The target is an ABM domain-containing protein from a fungus of the family Marasmiaceae, and the sequence used here may be a single domain of it. The site is a largely helical face, bordered by a few strand residues, some loops and the N-terminal segment. The binder is a nanobody of 120 residues.

Target sequence: MATLPETIKYVKGKFILIATVTAKEGKADELQKHLAAVREVANSSQEPGTLTYRTARGFGEESNKFVVVEEYENPAVLAHHASSAQYLALKESGVAAEISIALFDEFQ

Starting nanobody: QVQLVESGGGLVQAGGSLRLSCAASGSTSDLDLMGWYRQAPGKQREVVATSYDGDQTFYADSVKGRFTISRDNDKNTVDLQMNNLKPEDTADYYCRAGSLERIFAGPGYWGQGTQVTVSS

Co-folded model of the target and the binder:
């Protein structure tokens, strides 16, 4: 379902992850509920080291598309995030048709 | 085909220390994540510490400053040094290994566990 880019092997320390998620037909509202639950735990004290977790939904004809803007202290924190009950529930729900992930090193 | 074998559990008094070790064998070339989880009776399994590539770590807040994860990539082992143990650290401790990429897709590999009991 989701595939991390091979560039993850070059990450040392802090990084930004941009996820683009397309809902299955008729599943956008359900996907939004799942993403909101993941965002809530990601921004909670249960995920120290998840530095940014923001969710957004497309407009109009793109309302089945979502973006998640994420930042982690290091890749071990991403692994912790991916083990949360809310993330696993989203994964098991099957509401996403496509997921694309890109990784970035924030520059100043 | 990865097998994980934990060792080092036991009974210890509060304030004491234990060192857990986990050895991976089999097809270990893609294991960039190794870590420790624990499960107390009646509770859900929770993360304790994770090591990515041997030098990037995550610790649960409840163990930060007391526990140290370390990895030997040559031996495919991951250790958990547990200091200043408390009764609430009592649990079955499980080793987990996998690749970060595969964690998004599947469960990774789990050991059978080692029991830690911390007496007051």

Residues are numbered sequentially along each chain, not by an antibody scheme. Every structure and outcome here is a prediction, with no binding measurements behind it. Each candidate is built on the best design so far and compared with it, and its substitutions carry forward only if it comes out ahead.

Problem: What does Y52M/F58R/L100H do to the starting nanobody? In CDR2, Y52 rests on target P75 and A76, and F58 on target P48, A76, V77 and H80. In CDR3, L100 lies against target L4, I8, P75, L78 and A79.

Solution: The candidate comes out far behind in the prediction. It has no reliable modelled pose, so new contacts cannot be read. Putting charged or polar groups on two largely nonpolar patches is a plausible cause.

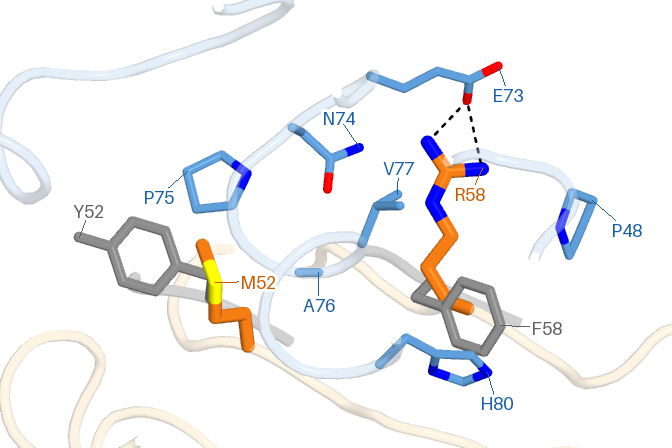
F58R and Y52M near target P48, P75, A76, V77 and H80, with old side chains in gray, new ones in orange and target residues in blue. The close-ups each come from a single predicted structure, whose polar contacts are dashed; the discussion ignores those that don't recur across predictions.

Problem: How does Q56R/T57I fare in CDR2? Q56 hydrogen-bonds to the backbone of target V11 and G13 and touches K12 and N74. The backbone of T57 bonds to target N74.

Solution: The pair is predicted to strengthen binding and carries forward. R56 bonds to the backbone of target K9 and V11 and adds contact with P75, while I57 keeps the bond to N74. Arginine's reach and multiple hydrogen-bond donors may outweigh the nearby positive charge of target K12.

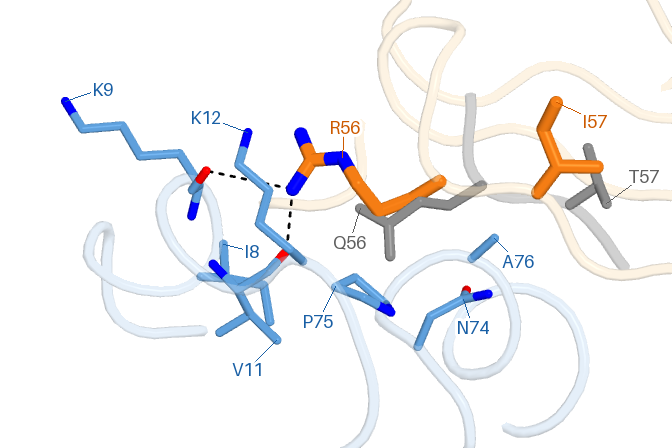
Q56R and T57I beside target K9, V11, K12, N74 and P75.

Problem: What about Y52V/F104Y? Y52 covers target P75 and A76. In CDR3, F104 nestles among target L4, A82, Y87 and I101, and its backbone bonds to K91.

Solution: This candidate comes out ahead in the prediction and becomes the best design so far. V52 touches only target A76. Y104 keeps the ring's neighbors and adds target A2, though the bond to K91 goes. A compact side chain may suit the surface at A76, but either substitution could be responsible.

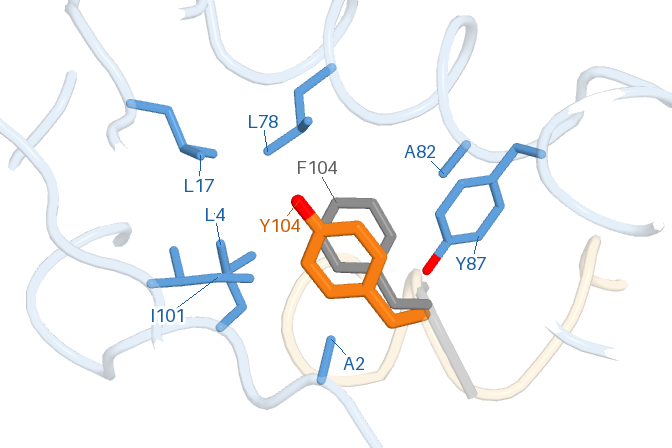
F104Y among target A2, L4, A82, Y87 and I101.

Problem: What follows from F58K/A105V? F58 now lies against target P48, G49, E73 and V77, while A105 in CDR3 only grazes target K91.

Solution: Predicted binding weakens sharply. K58 shifts to target A76, V77 and H80, and V105 meets target T3. The nanobody's framework also loses contacts, those of Y37 with target H80 and V47 with target P48. A flexible, charged lysine is probably a poor stand-in for a flat ring here.

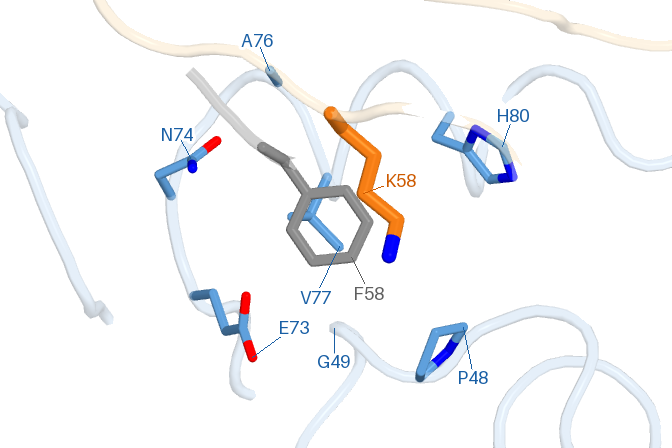
F58K near target P48, G49, E73, A76, V77 and H80.

Problem: Where does R96M/I103A in CDR3 lead? R96 hydrogen-bonds to the backbone of target A79, and I103 sits on target A79 and A82.

Solution: The prediction puts it far behind. M96 makes no lasting contact, and A103 keeps only target A79. Methionine cannot supply arginine's hydrogen bond and alanine covers less of the helix, so both may contribute.

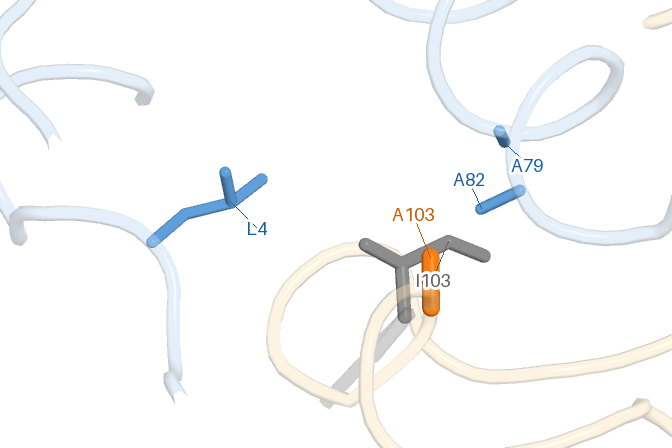
I103A beside target L4, A79 and A82.

Problem: How does CDR2 respond to S51M/I57L? S51 just brushes target A76, and I57 bonds to target N74 through its backbone.

Solution: The pair is predicted to weaken binding greatly. Yet M51 still brushes target A76 and L57 keeps the bond to N74. Nanobody P107 loses touch with target L88, but the contacts do not really explain a drop this large.

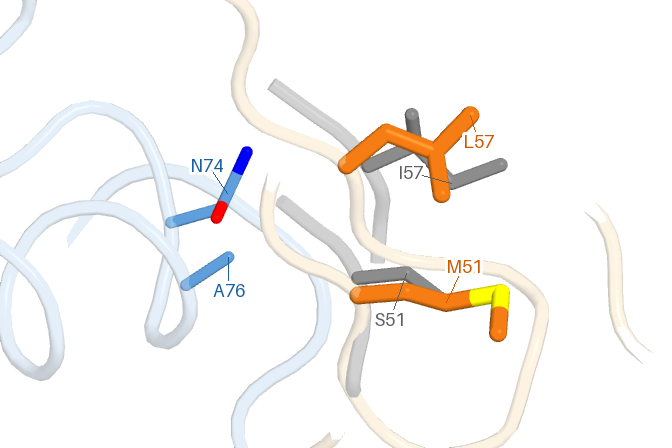
I57L and S51M near target N74 and A76.

Problem: What is the effect of R56T/Y104F? R56 bonds to the backbone of target V11 and leans on K12 and P75. Y104 touches target A2, L4, A82, Y87 and I101.

Solution: This candidate falls behind in the prediction. T56 touches only target N74, whereas F104 stays well surrounded, losing target A2 but adding L78 and H81. The likelier cost is at position 56, where threonine seems too short to reach the target loop's backbone.

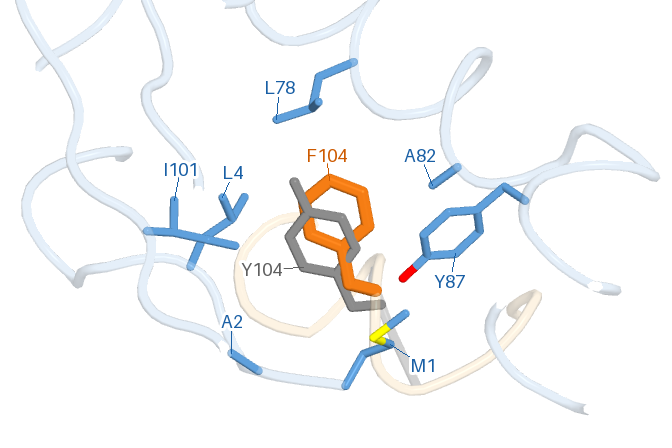
Y104F among target A2, L4, L78, A82, Y87 and I101.

Problem: What happens with V52G/I103Y? V52 rests on target A76, and I103 on target A79 and A82.

Solution: It comes out far behind in the prediction, with no dependable pose to inspect. Glycine removes a side chain and may loosen CDR2, while tyrosine could be too bulky against the target helix.

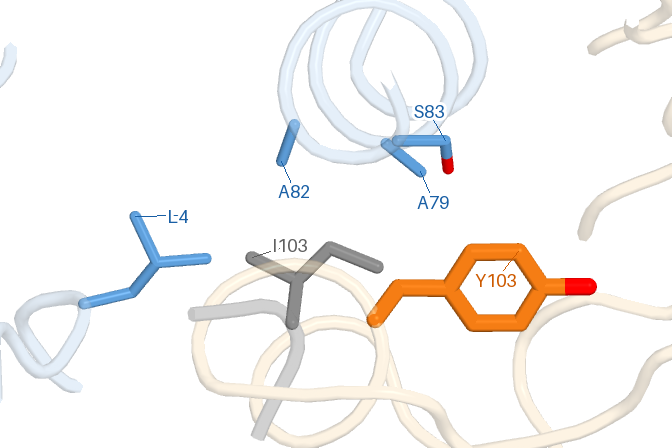
I103Y near target L4, A79, A82 and S83.

Problem: How does L33N/V52A compare? L33, in CDR1, sits against target A79, and V52 against target A76.

Solution: Binding is predicted to weaken. A52 still touches target A76, but N33 only skims A76 and A79. These small nonpolar target residues offer no side-chain partner for an amide, so leucine probably covers them better.

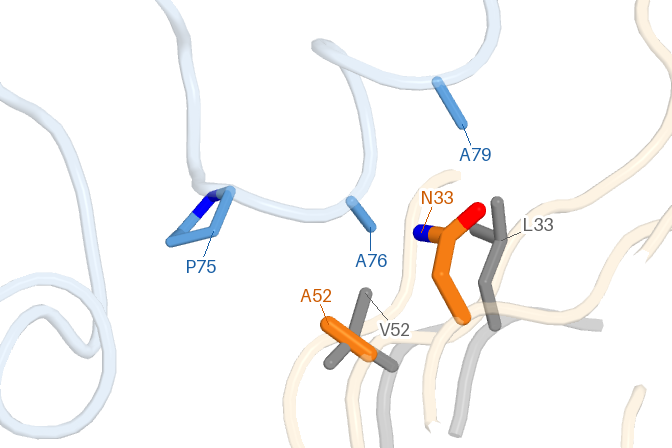
V52A and L33N beside target P75, A76 and A79.

Problem: What comes of R56K/Y104S? R56 bonds to the backbone of target V11, close to K12 and P75. Y104 fills the space among target A2, L4, A82, Y87 and I101.

Solution: The predicted loss of binding is large. K56 remains near target K12 and P75 without the backbone bond, and nanobody D55 loses its salt bridge to K12. S104 makes only glancing contacts. Positive charge alone seems not to replace arginine, and serine leaves a hydrophobic pocket largely empty.

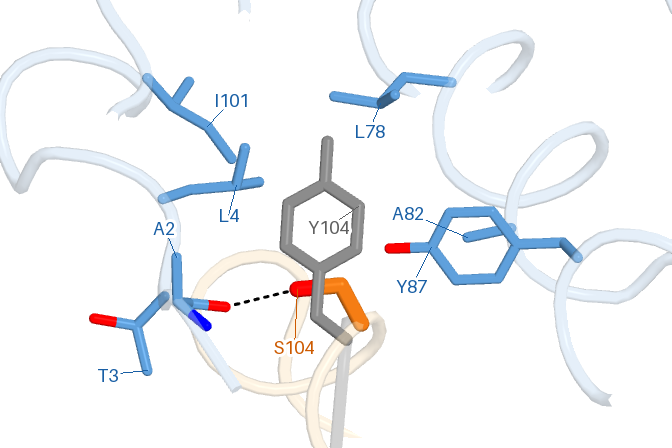
Y104S near target A2, T3, L4, A82, Y87 and I101.

Problem: What does I103L/A105V do to CDR3? I103 contacts target A79 and A82, and A105 lightly touches target K91.

Solution: The candidate comes out behind in the prediction. L103 actually adds contact with target L4 and L78, while V105 grazes target A2, T3 and K91. The contacts do not account for the loss, though isoleucine's branching near the backbone may help shape the loop.

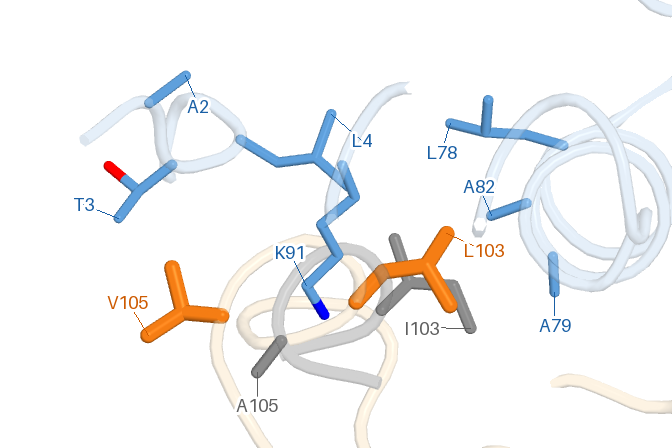
I103L and A105V near target A2, T3, L4, L78, A79, A82 and K91.

Problem: And E101R/A105V/G106D in the same loop? E101 barely reaches target L4, A105 grazes target K91, and G106 has no stable contact.

Solution: The trio is predicted to strengthen binding, and all of it carries forward. R101 forms a salt bridge with target E6, hydrogen-bonds to the backbone of L4 and lies against I8. V105 settles on target M1 and A2, with its backbone bonded to K91, while D106 only brushes K91. Reversing the charge near acidic E6 is an attractive explanation, especially as A105V also appeared in losing candidates, but it is not tested alone.

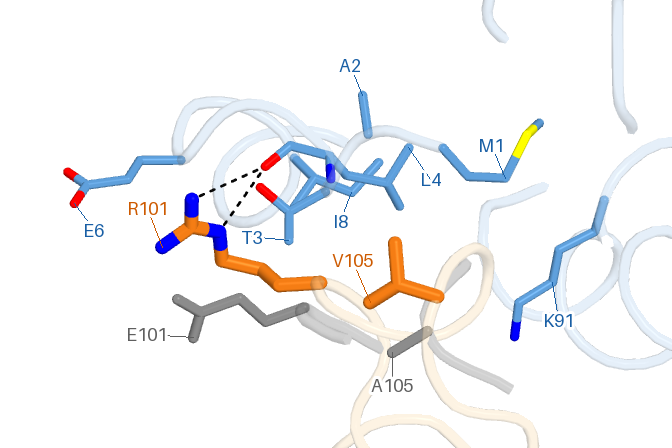
E101R and A105V near target M1, A2, L4, E6, I8 and K91.

Problem: How does I57R/Y104F/P107D turn out? The backbone of I57 bonds to target N74. Y104 touches target L4, H81, A82, Y87 and I101, with a backbone bond to Y87. P107, in CDR3, skims target K91.

Solution: Predicted binding is about the same, so the best design so far stands. R57 keeps the bond to target N74, F104 has the same neighbors minus the bond to Y87, and D107 makes no steady contact. This suggests that the ring at 104 matters more than its hydroxyl.

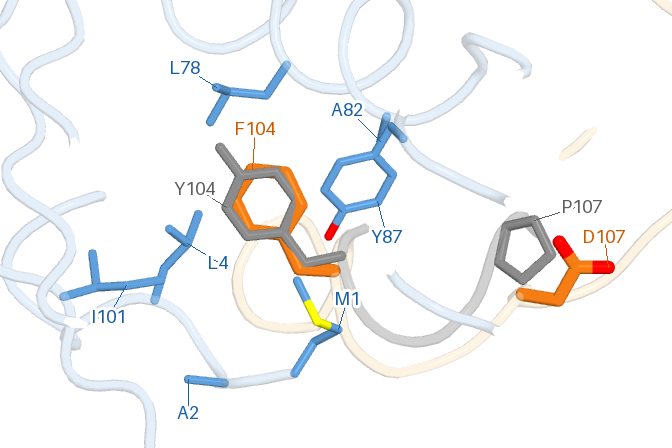
Y104F and P107D, with target L4, L78, A82, Y87 and I101.

Problem: What results from F58Y/P107F? F58 lies against target P48, G49, V77 and H80, and P107 just reaches target K91.

Solution: In the prediction, this one lands far behind. Y58 hydrogen-bonds to target H80 and touches A76 and V77, but leaves P48 and G49. F107 finds no lasting partner, and nanobody Y37, V47 and D55 all lose contacts. Like lysine, tyrosine moves away from target P48, hinting that a polar tip fits poorly here, although losing the proline may also matter.

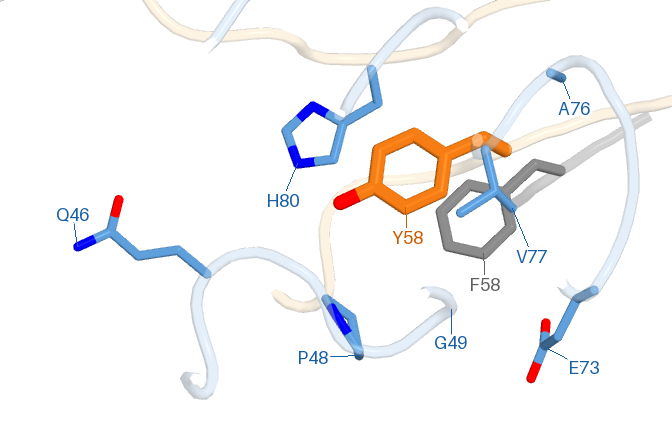
F58Y near target P48, G49, A76, V77 and H80.

Problem: What does D55S/Y104G bring? D55, in CDR2, forms a salt bridge with target K12. Y104 occupies the pocket lined by target L4, H81, A82, Y87 and I101.

Solution: The pair is predicted to weaken binding. S55 has no steady contact, and G104 makes only a backbone hydrogen bond with target M1. Both the lost charge pair and the vacated pocket are plausible costs.

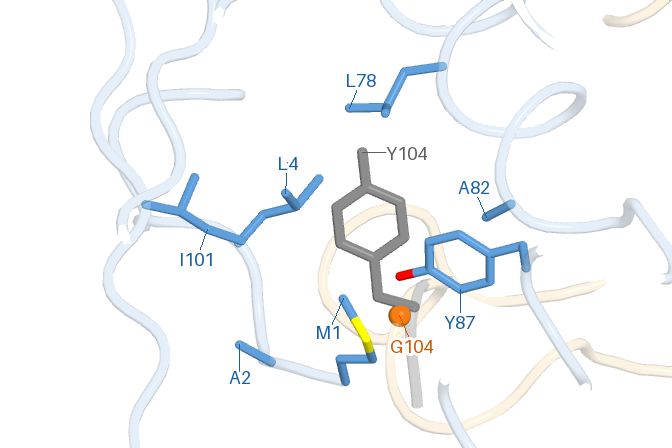
Y104G near target M1, L4, A82, Y87 and I101.

Problem: How does R56I/I103M/P107V fare? R56 bonds to the backbone of target I8 and V11 and touches K12 and P75. I103 rests on target A82, and P107 grazes target K91.

Solution: It trails by a wide margin in the prediction. I56 touches target K12, N74 and P75 but has no side-chain donor, and nanobody D55 loses its salt bridge. M103 contacts target A79 and A82, while V107 has no stable contact. The missing backbone bonds at 56 are a likely contributor, as with threonine and lysine.

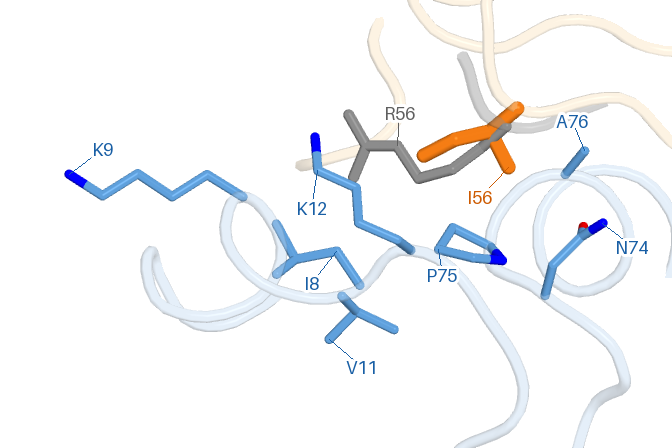
R56I beside target I8, V11, K12, N74 and P75.

The best design overall carries Y52V/Q56R/T57I/E101R/F104Y/A105V/G106D. It comes out far ahead of the starting nanobody in the prediction, and its interface is modelled with confidence.

Final nanobody: QVQLVESGGGLVQAGGSLRLSCAASGSTSDLDLMGWYRQAPGKQREVVATSVDGDRIFYADSVKGRFTISRDNDKNTVDLQMNNLKPEDTADYYCRAGSLRRIYVDPGYWGQGTQVTVSS

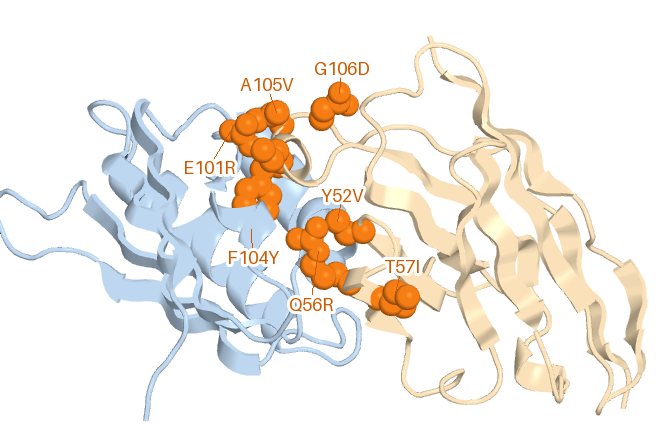
The whole final complex, with the target in pale blue, the nanobody in pale orange and the side chains that differ from the start as orange spheres.

What does this target want from a binder? Since the substitutions came in groups, preferences at single positions remain inferences. The predictions favor a nonpolar center: phenylalanine at nanobody position 58 against target P48, V77 and H80, leucine at 100 against target L4, I8, P75 and L78, and tyrosine or phenylalanine at 104 among target L4, A82, Y87 and I101. Nanobody L33, V52 and I103 cover the target helix's alanines, and framework Y37 and V47 add support at target H80.

Around that center, the predictions favor arginines at nanobody positions 56 and 96 to bond with the target's backbone, arginine at 101 to pair with target E6, and aspartate at 55 to pair with target K12. Position 57 binds through its backbone and appears to accept isoleucine or arginine. They disfavor charged or polar replacements at 58, small residues at 104, and giving up R56 or I103, even for close chemical relatives.